# Redesigning a minibinder against the strands of CcmA

The site on CcmA, a cell shape determination protein from Bacteria division WOR-3, poses a mixed chemical problem. Its strands offer backbone groups for hydrogen bonding, while its side chains place nonpolar isoleucine, phenylalanine and methionine beside charged lysine, aspartate and glutamate. A binder has to accommodate them all.

Target sequence: MAKNRSESKLDTVIGPDTTIKGDIRIAGSLRLDGQVEGKIDAGETFLAGPKSFLKGELHCRDAVIAGRVEADVFAKETVELQTGSQVFGNINCKGLIIQKDSFFEGSCSMSKGQEDVAQSG

Starting minibinder: GETYLVIEFDENGDGEYDKTLRIPYSELEDGFRLNPDNIEADSLPFSDIPPVSKTEDGVTLNLRLRFIEQ

Here is the predicted structure of the unmutated complex.
């Protein structure tokens, strides 16, 4: 049996019957389908399935959320609120993507990307 | 019915929502995007966005967004 290098997508899946209280650090991407109370630090993409629940704090590059998140979210790039998502708290990101039938309540702080300011309008 | 994105803003910082936008979903692209650039462009869905907290580093909005059907 050959061991393959990890693909660039998912490194870890937390299944729907899993409940974790504590802090989780994943170097790559994480899919959550269960419940976490605590801090998640994902080096790449955090994916929350439709029945997932996170309470606490999230750090990631990008977040794609279809479940319930009650947290302060710190995404280096984007946060996508997928259909059926319910998000409460403070989102920090560069951009927020809003899909049909999503919900968010709280503050959203969006940092600017680098722009070439030599261009005149 | 038709689906609307409803965005309520707390633009005065007093903890109450004091401005509401209702945008028909038919007027939105797939994956409606908010970022500092499209807020600053003042395009149609953003023309009614209240004064934002602007810094060199970005924009902060206090809001509630949800979808309703009429």
């Amino acid at each position: 049996m050959a061991k393959n290098r990890s693909e660039s997508k998912l490194d870890t899946v937390i299944g729907p019957d899993t409940t974790i209280k504590g802090d989780i650090r994943i170097a790559g991407s994480l899919r959550l389908d269960g419940q976490v109370e605590g801090k998640i630090d994902a080096g790449e993409t955090f994916l929350a399935g439709p029945k997932s629940f996170l309470k606490g704090e999230l750090h990631c590059r990008d977040a794609v959320i279809a479940g319930r998140v009650e947290a302060d979210v710190f995404a280096k790039e984007t946060v996508e609120l997928q259909t059926g998502s319910q998000v409460f708290g403070n989102i920090n990101c560069k951009g927020l993507i809003i899909q049909k039938d999503s919900f968010f309540e709280g503050s959203c702080s969006m940092s600017k990307g680098q722009e070439d300011v030599a261009q005149s309008g | 019915g038709e689906t609307y994105l409803v965005i309520e803003f707390d633009e005065n910082g007093d903890g109450e929502y004091d401005k509401t936008l209702r945008i028909p979903y038919s007027e939105l692209e797939d994956g409606f995007r908010l970022n500092p650039d499209n807020i600053e462009a003042d395009s149609l869905p953003f023309s009614d966005i209240p004064p934002v907290s602007k810094t060199e580093d970005g924009v902060t909005l206090n809001l509630r967004l949800r979808f309703i059907e009429q």

All structures and binding outcomes here are computed predictions, and none is an experimental measurement.

The binder runs from residue 1 to 70, and every higher number below belongs to the target. In the starting model, binder F32 and L34 pair through their backbones with target I98 and L96. Another stretch, binder D57 to L65, pairs with the target from K112 back to F104. Each round modifies the parent, meaning the best design so far, and is judged against it.

## Round 1: G58->W and L65->M

With G58->W and L65->M, the design ranks worse and is set aside. Tryptophan lies against target S109, M110 and S111, in a region glycine only grazes. M65 keeps the backbone bond to F104 and the contact with I98, but loses leucine's packing against F103 and F104. Either that loss or the added bulk at 58 could be responsible.

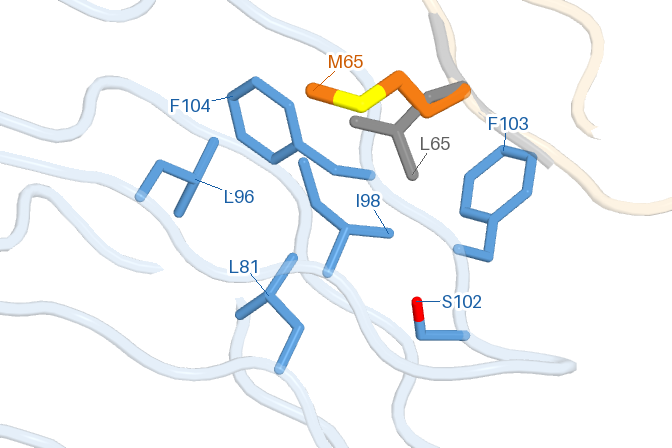
Binder L65->M is shown with the old side chain in gray, the new one in orange and target residues, including I98, F103 and F104, in blue. Dashes in these pictures mark polar contacts in a single prediction; the text goes by what most predictions agree on, which may be fewer bonds.

## Round 2: Y25->H and L61->A

The pair Y25->H and L61->A is predicted to be severely damaging, so the parent stays. In the parent, Y25 rests on target K100, while L61 pairs with the C108 backbone and touches M110. The variant cannot be placed reliably, leaving its contacts unknown. Alanine plausibly removes useful nonpolar surface, though histidine may share the blame.

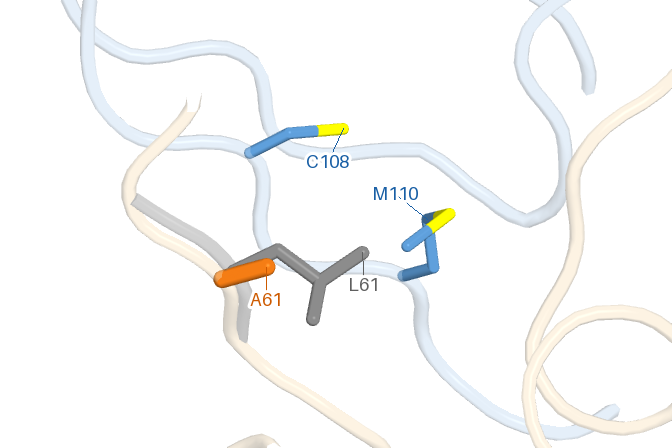
Binder L61->A appears beside target C108 and M110.

## Round 3: D57->P and L61->I

Combining D57->P with L61->I is expected to reduce affinity sharply, and neither is kept. No dependable bound arrangement emerges. The parent's D57 makes a backbone hydrogen bond with target K112, which proline, with its constrained ring and missing amide hydrogen, could disturb. Isoleucine branches closer to the backbone than leucine and may also fit less well against M110.

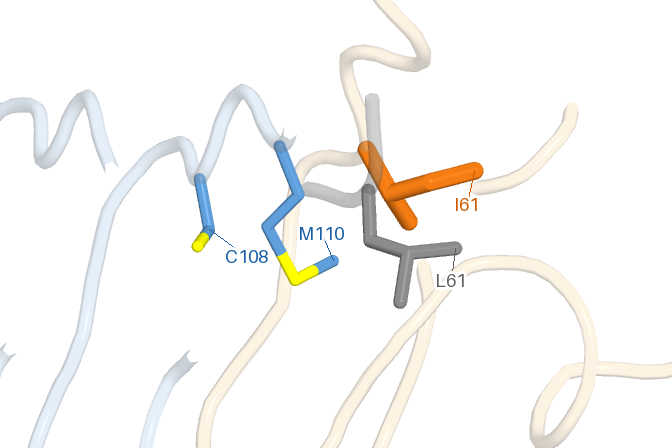
The L61->I change is drawn with target C108 and M110.

## Round 4: L65->F and F67->V

The modelled interface deteriorates greatly with L65->F and F67->V, and the parent stands. F65 adds contacts with target L81 and S102, but V67 only brushes D101, whereas F67 covers the turn from I98 to S102. Binder Y25 gains hydrogen bonds to D101, while T3 loses K100 and Y17 loses E105. Uncovering the turn seems the likeliest cost, although the changes are not tested separately.

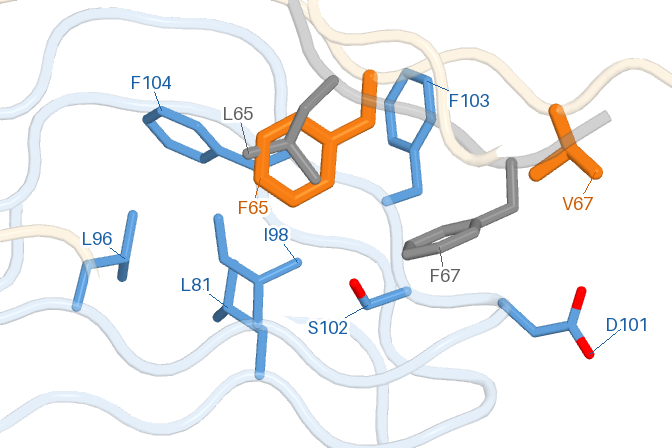
Binder L65->F and F67->V are shown among target L81, I98, D101, S102, F103 and F104.

## Round 5: F32->L and R33->V

Together, F32->L and R33->V are expected to enhance affinity, and this design becomes the parent. L32 retains both backbone pairing and side-chain contact with target I98, and V33 meets I97 as arginine does. Binder Y17 stops packing against E105. These contacts do not explain the gain. One possibility is that valine, which favors strands, better suits a position beside a nonpolar isoleucine.

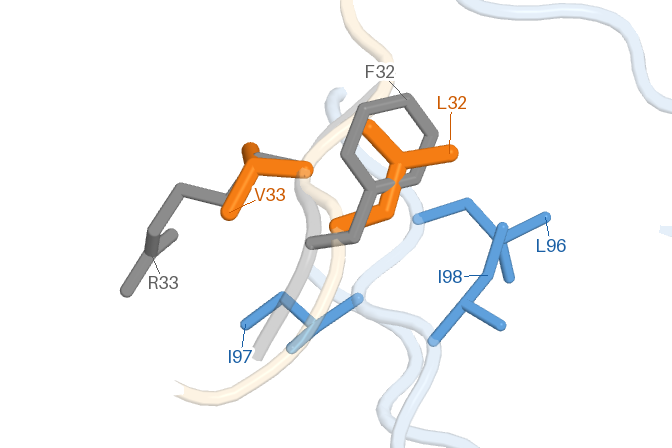
Binder F32->L and R33->V appear alongside target L96, I97 and I98.

## Round 6: D30->G and F67->W

With D30->G and F67->W, the modelled interface improves, and both changes pass into the parent. Position 30 remains at the fringe of target Q99. W67 covers the same I98 to S102 stretch as phenylalanine and adds hydrogen bonds to the Q99 backbone and to S102. A broad ring carrying a hydrogen-bond donor appears well matched to this polar turn, though G30 may also contribute.

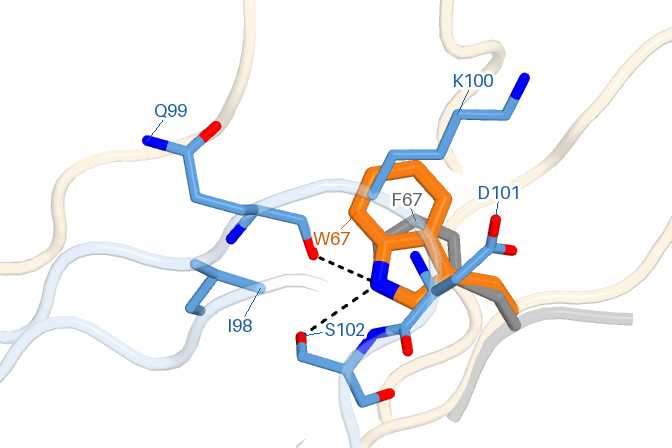
The F67->W change is shown against target I98 through S102.

## Round 7: D57->T and L63->R

The variant carrying D57->T and L63->R ranks far worse and is dropped. Its position on the target is too uncertain to read contacts from. In the parent, L63 lies against target F104 and pairs with G106, so arginine would bring a charge into nonpolar surroundings. Threonine could in principle keep the backbone bond to K112, but a cost at 57 cannot be excluded.

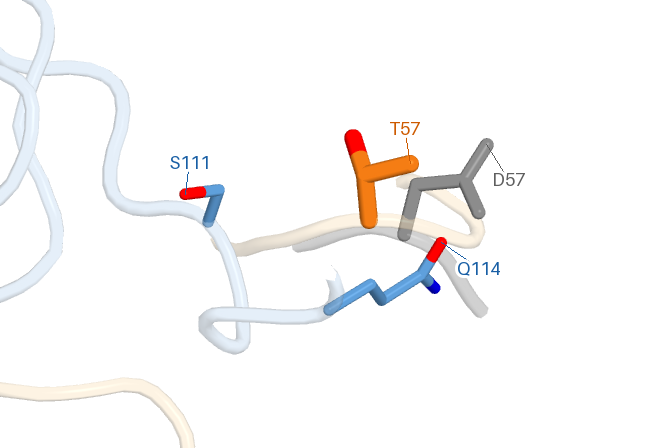
Binder D57->T is drawn near target S111 and Q114.

## Round 8: L5->P and E40->P

Introducing L5->P and E40->P is predicted to be highly damaging, and the parent is retained. There, L5 touches target I98 and E40 forms a salt bridge with K112, but the variant yields no trustworthy complex. L5 sits in a strand and E40 in a helix, so the prolines may disrupt the binder's own fold.

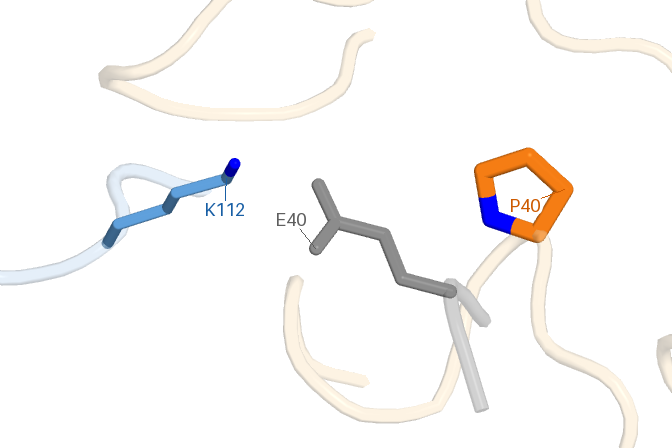
Binder E40->P is shown near target K112, with the variant overlaid on the parent's pose.

## Round 9: L63->F and L65->A

The changes L63->F and L65->A are predicted to be tolerated, with no gain to displace the parent. A65 keeps its backbone bond but gives up packing against target I98, F103 and F104, while F63 reaches I98 as well as F104. Binder L32 and L34 also lose their I98 packing, and W67 its hydrogen bond to S102. The larger ring may compensate, or these contacts may simply be dispensable.

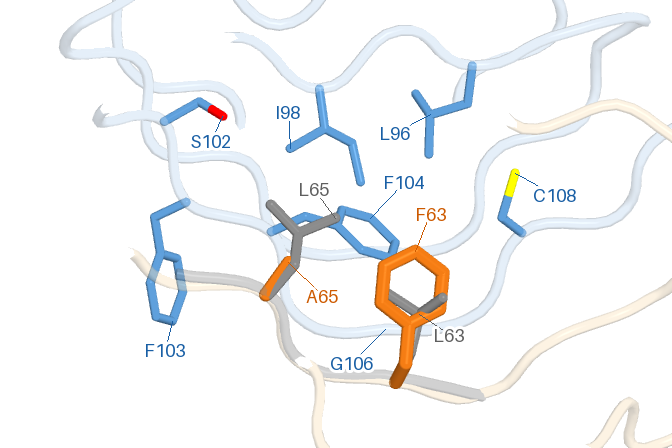
Binder L63->F and L65->A appear with target I98, F103, F104 and G106.

## Round 10: E40->W and E56->M

Making E40->W and E56->M is expected to reduce affinity, so neither goes forward. Both new residues lack a steady target contact, whereas E40 forms a salt bridge with K112 and E56 skims it. Binder D37 takes over the bridge, and E69 approaches the like-charged target D101. That repulsion, or less negative charge around K112, could account for the decline.

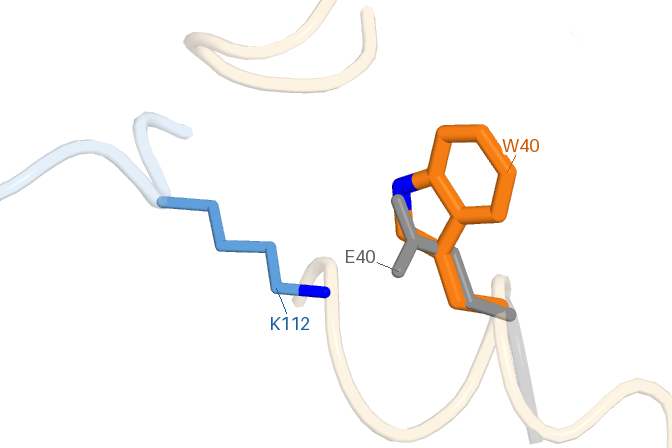
The E40->W change is drawn beside target K112.

## Round 11: G58->S and L65->A

With G58->S and L65->A, the design ranks about level with the parent, which stays. Serine, like glycine, only grazes target M110, S111 and K112. A65 again keeps just its backbone bond to F104, and the round 9 losses at binder L32, L34 and W67 recur. With no F63 to compensate, the result suggests that this parent does not need the leucine side chain at 65.

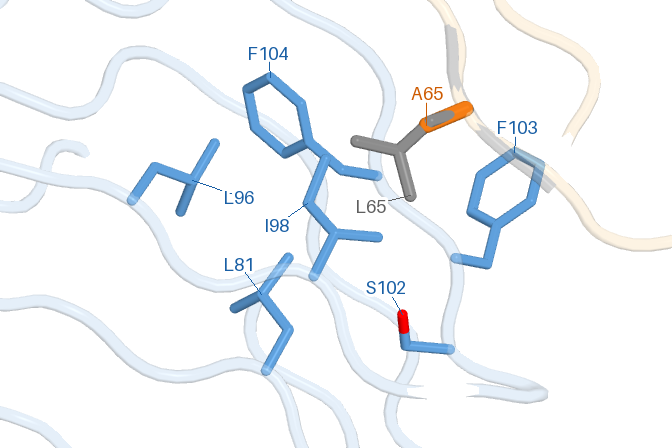
Binder L65->A is shown among target L81, I98, F103 and F104.

## Round 12: N35->S and R66->Y

Predicted affinity is essentially unchanged by N35->S and R66->Y, and they are not adopted. Position 35 stays peripheral to target K94 and M110, tyrosine replaces arginine against F103, and binder L34 picks up M110. It seems that F103 accepts either an aromatic ring or arginine's long side chain as a neighbor.

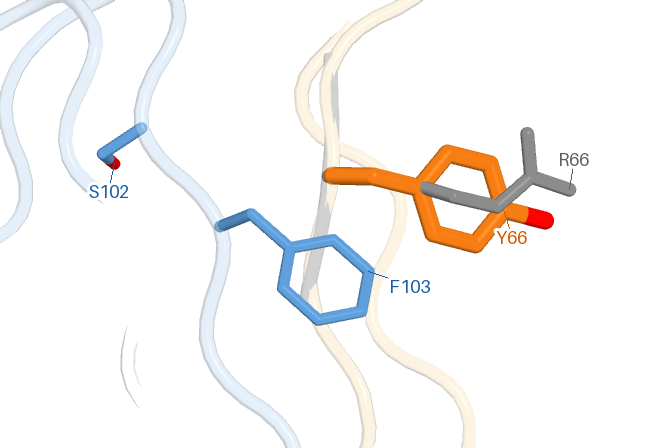
Binder R66->Y appears next to target S102 and F103.

## Round 13: E40->D and L63->F

The modelled interface holds roughly steady under E40->D and L63->F, leaving the parent in place. The shorter aspartate loses the salt bridge and scarcely reaches target K112. F63 keeps F104 and adds C108, while binder W67 gains a hydrogen bond to the S102 backbone. These effects may cancel, or a nearby negative charge may be all that K112 needs.

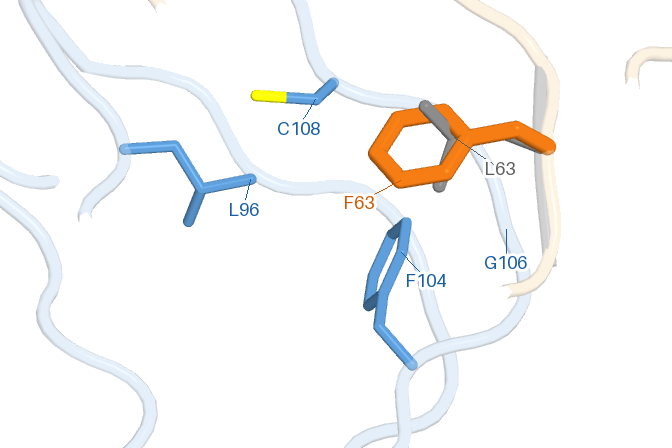
The L63->F change is shown with target L96, F104, G106 and C108.

## Round 14: N62->T and L63->R

A large loss of affinity is predicted for N62->T with L63->R, and the pair is discarded. The variant has no reliable placement. The parent's N62 makes only glancing contact with target G106 and S107, whereas L63 sits against F104. Since R63 has now fared badly with different partners, a charge beside that ring is the likelier cause.

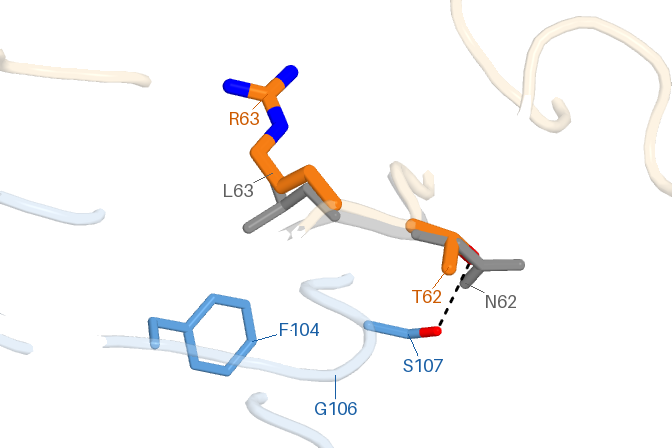
Binder N62->T and L63->R are drawn with target F104, G106 and S107.

## Round 15: I39->M and L63->M

The combination of I39->M and L63->M is predicted to be neutral and is not carried forward. M63 preserves leucine's contact with target F104 and its backbone bond to G106. M39 loses isoleucine's contact with M110, while binder P36 gains one with S111. Methionine appears to be an adequate nonpolar substitute at 63.

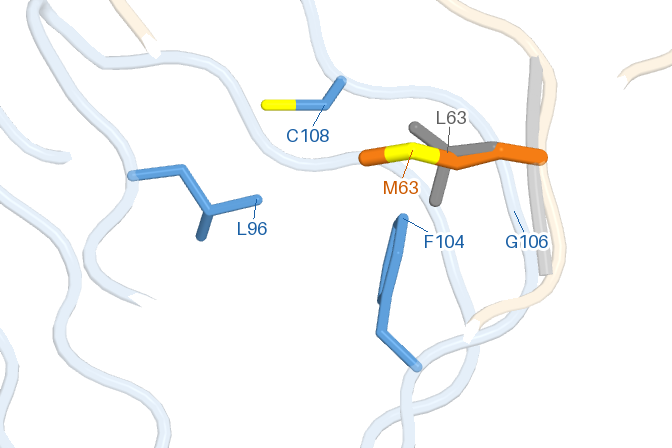
Binder L63->M appears among target L96, F104, G106 and C108.

## Round 16: L63->V and R64->M

After L63->V and R64->M, the design ranks much the same, and the parent remains. Valine still meets target F104 and pairs with G106, and methionine lies along F103 and E105 as arginine does. The starting design's salt bridge from R64 to E105 is already absent in this parent, which may explain why the charge is not missed.

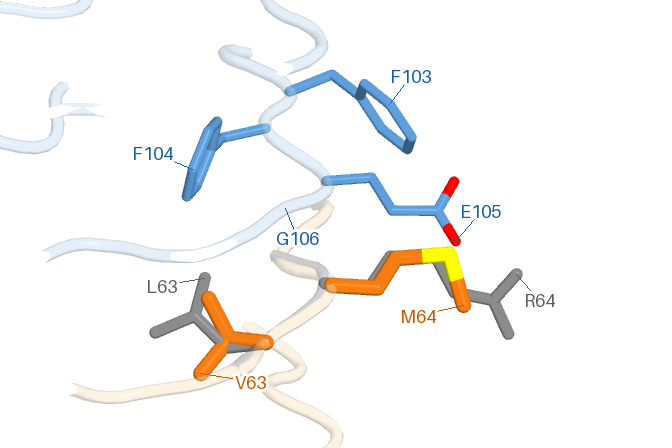
Binder L63->V and R64->M are shown along target F103 through G106.

## Round 17: L65->G and W67->S

The modelled interface deteriorates severely with L65->G and W67->S, so both are rejected. G65 retains only its backbone bond to target F104. S67 touches D101 and bonds to its backbone, but leaves the rest of the turn uncovered. Binder T3, Y17 and L34 lose contacts with K100, E105 and I98, respectively, although L34 gains M110. Because alanine is tolerated at 65, the missing tryptophan is the stronger suspect, but glycine may also loosen the strand.

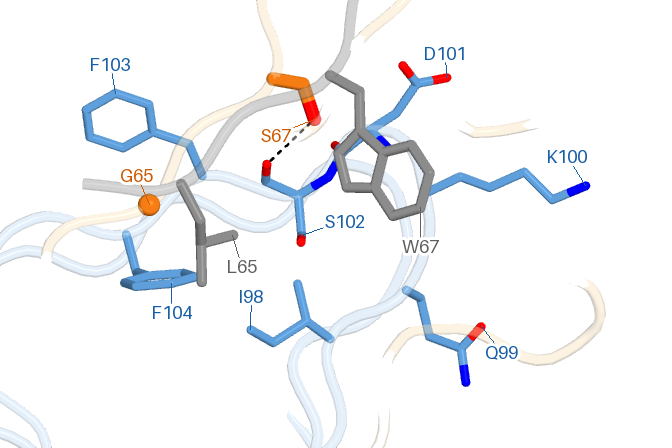
Binder L65->G and W67->S are drawn against target I98 through F104.

## Round 18: P36->D and G58->L

The design with P36->D and G58->L ranks far worse and does not replace the parent. D36, in the helix, keeps proline's contact with target K112 but loses M110. L58 presses against S109, M110 and S111, as tryptophan does in round 1. Both bulky residues at 58 accompany a decline while serine does not, suggesting a size limit, though a new charge near M110 could also be costly.

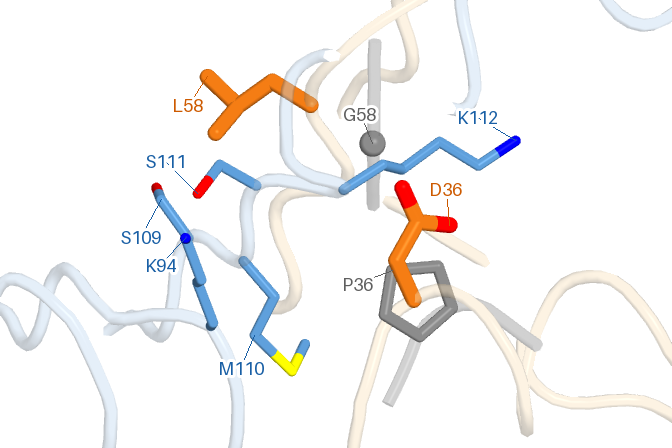
Binder P36->D and G58->L appear with target K94 and S109 through K112.

## The final design: D30->G, F32->L, R33->V and F67->W

The best design overall is the one from round 6, which includes the round 5 changes. It ranks better than the start, and its interface is predicted with confidence.

Final sequence: GETYLVIEFDENGDGEYDKTLRIPYSELEGGLVLNPDNIEADSLPFSDIPPVSKTEDGVTLNLRLRWIEQ

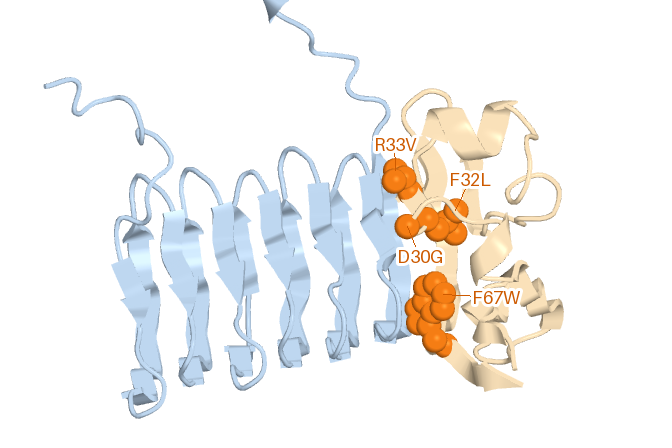
The whole final complex shows the target in pale blue and the binder in pale orange, with side chains that differ from the start as orange spheres.

## What this target wants

The predictions favor backbone pairing along both target segments, through binder positions 32 and 34 on one side and 57, 59, 61, 63 and 65 on the other. Every change comes with a partner, so individual side-chain preferences remain inferences.

The favored residue at 67 is a large aromatic covering target I98 to S102, with tryptophan adding hydrogen bonds. Leucine and valine at 32 and 33 together suit I98 and I97. Position 63 calls for a nonpolar side chain against F104, and leucine, phenylalanine, methionine and valine all serve. The better-ranked designs keep L61 and P36 against M110, a small residue at 58, and acidic residues near K112. There is more freedom at 35, 39, 64 and 66, and alanine suffices at 65 when W67 is present.

The predictions disfavor arginine at 63, small residues at 67 and bulk at 58. They also argue for caution in replacing L61 or D57, and against new prolines within the binder's strands or helix.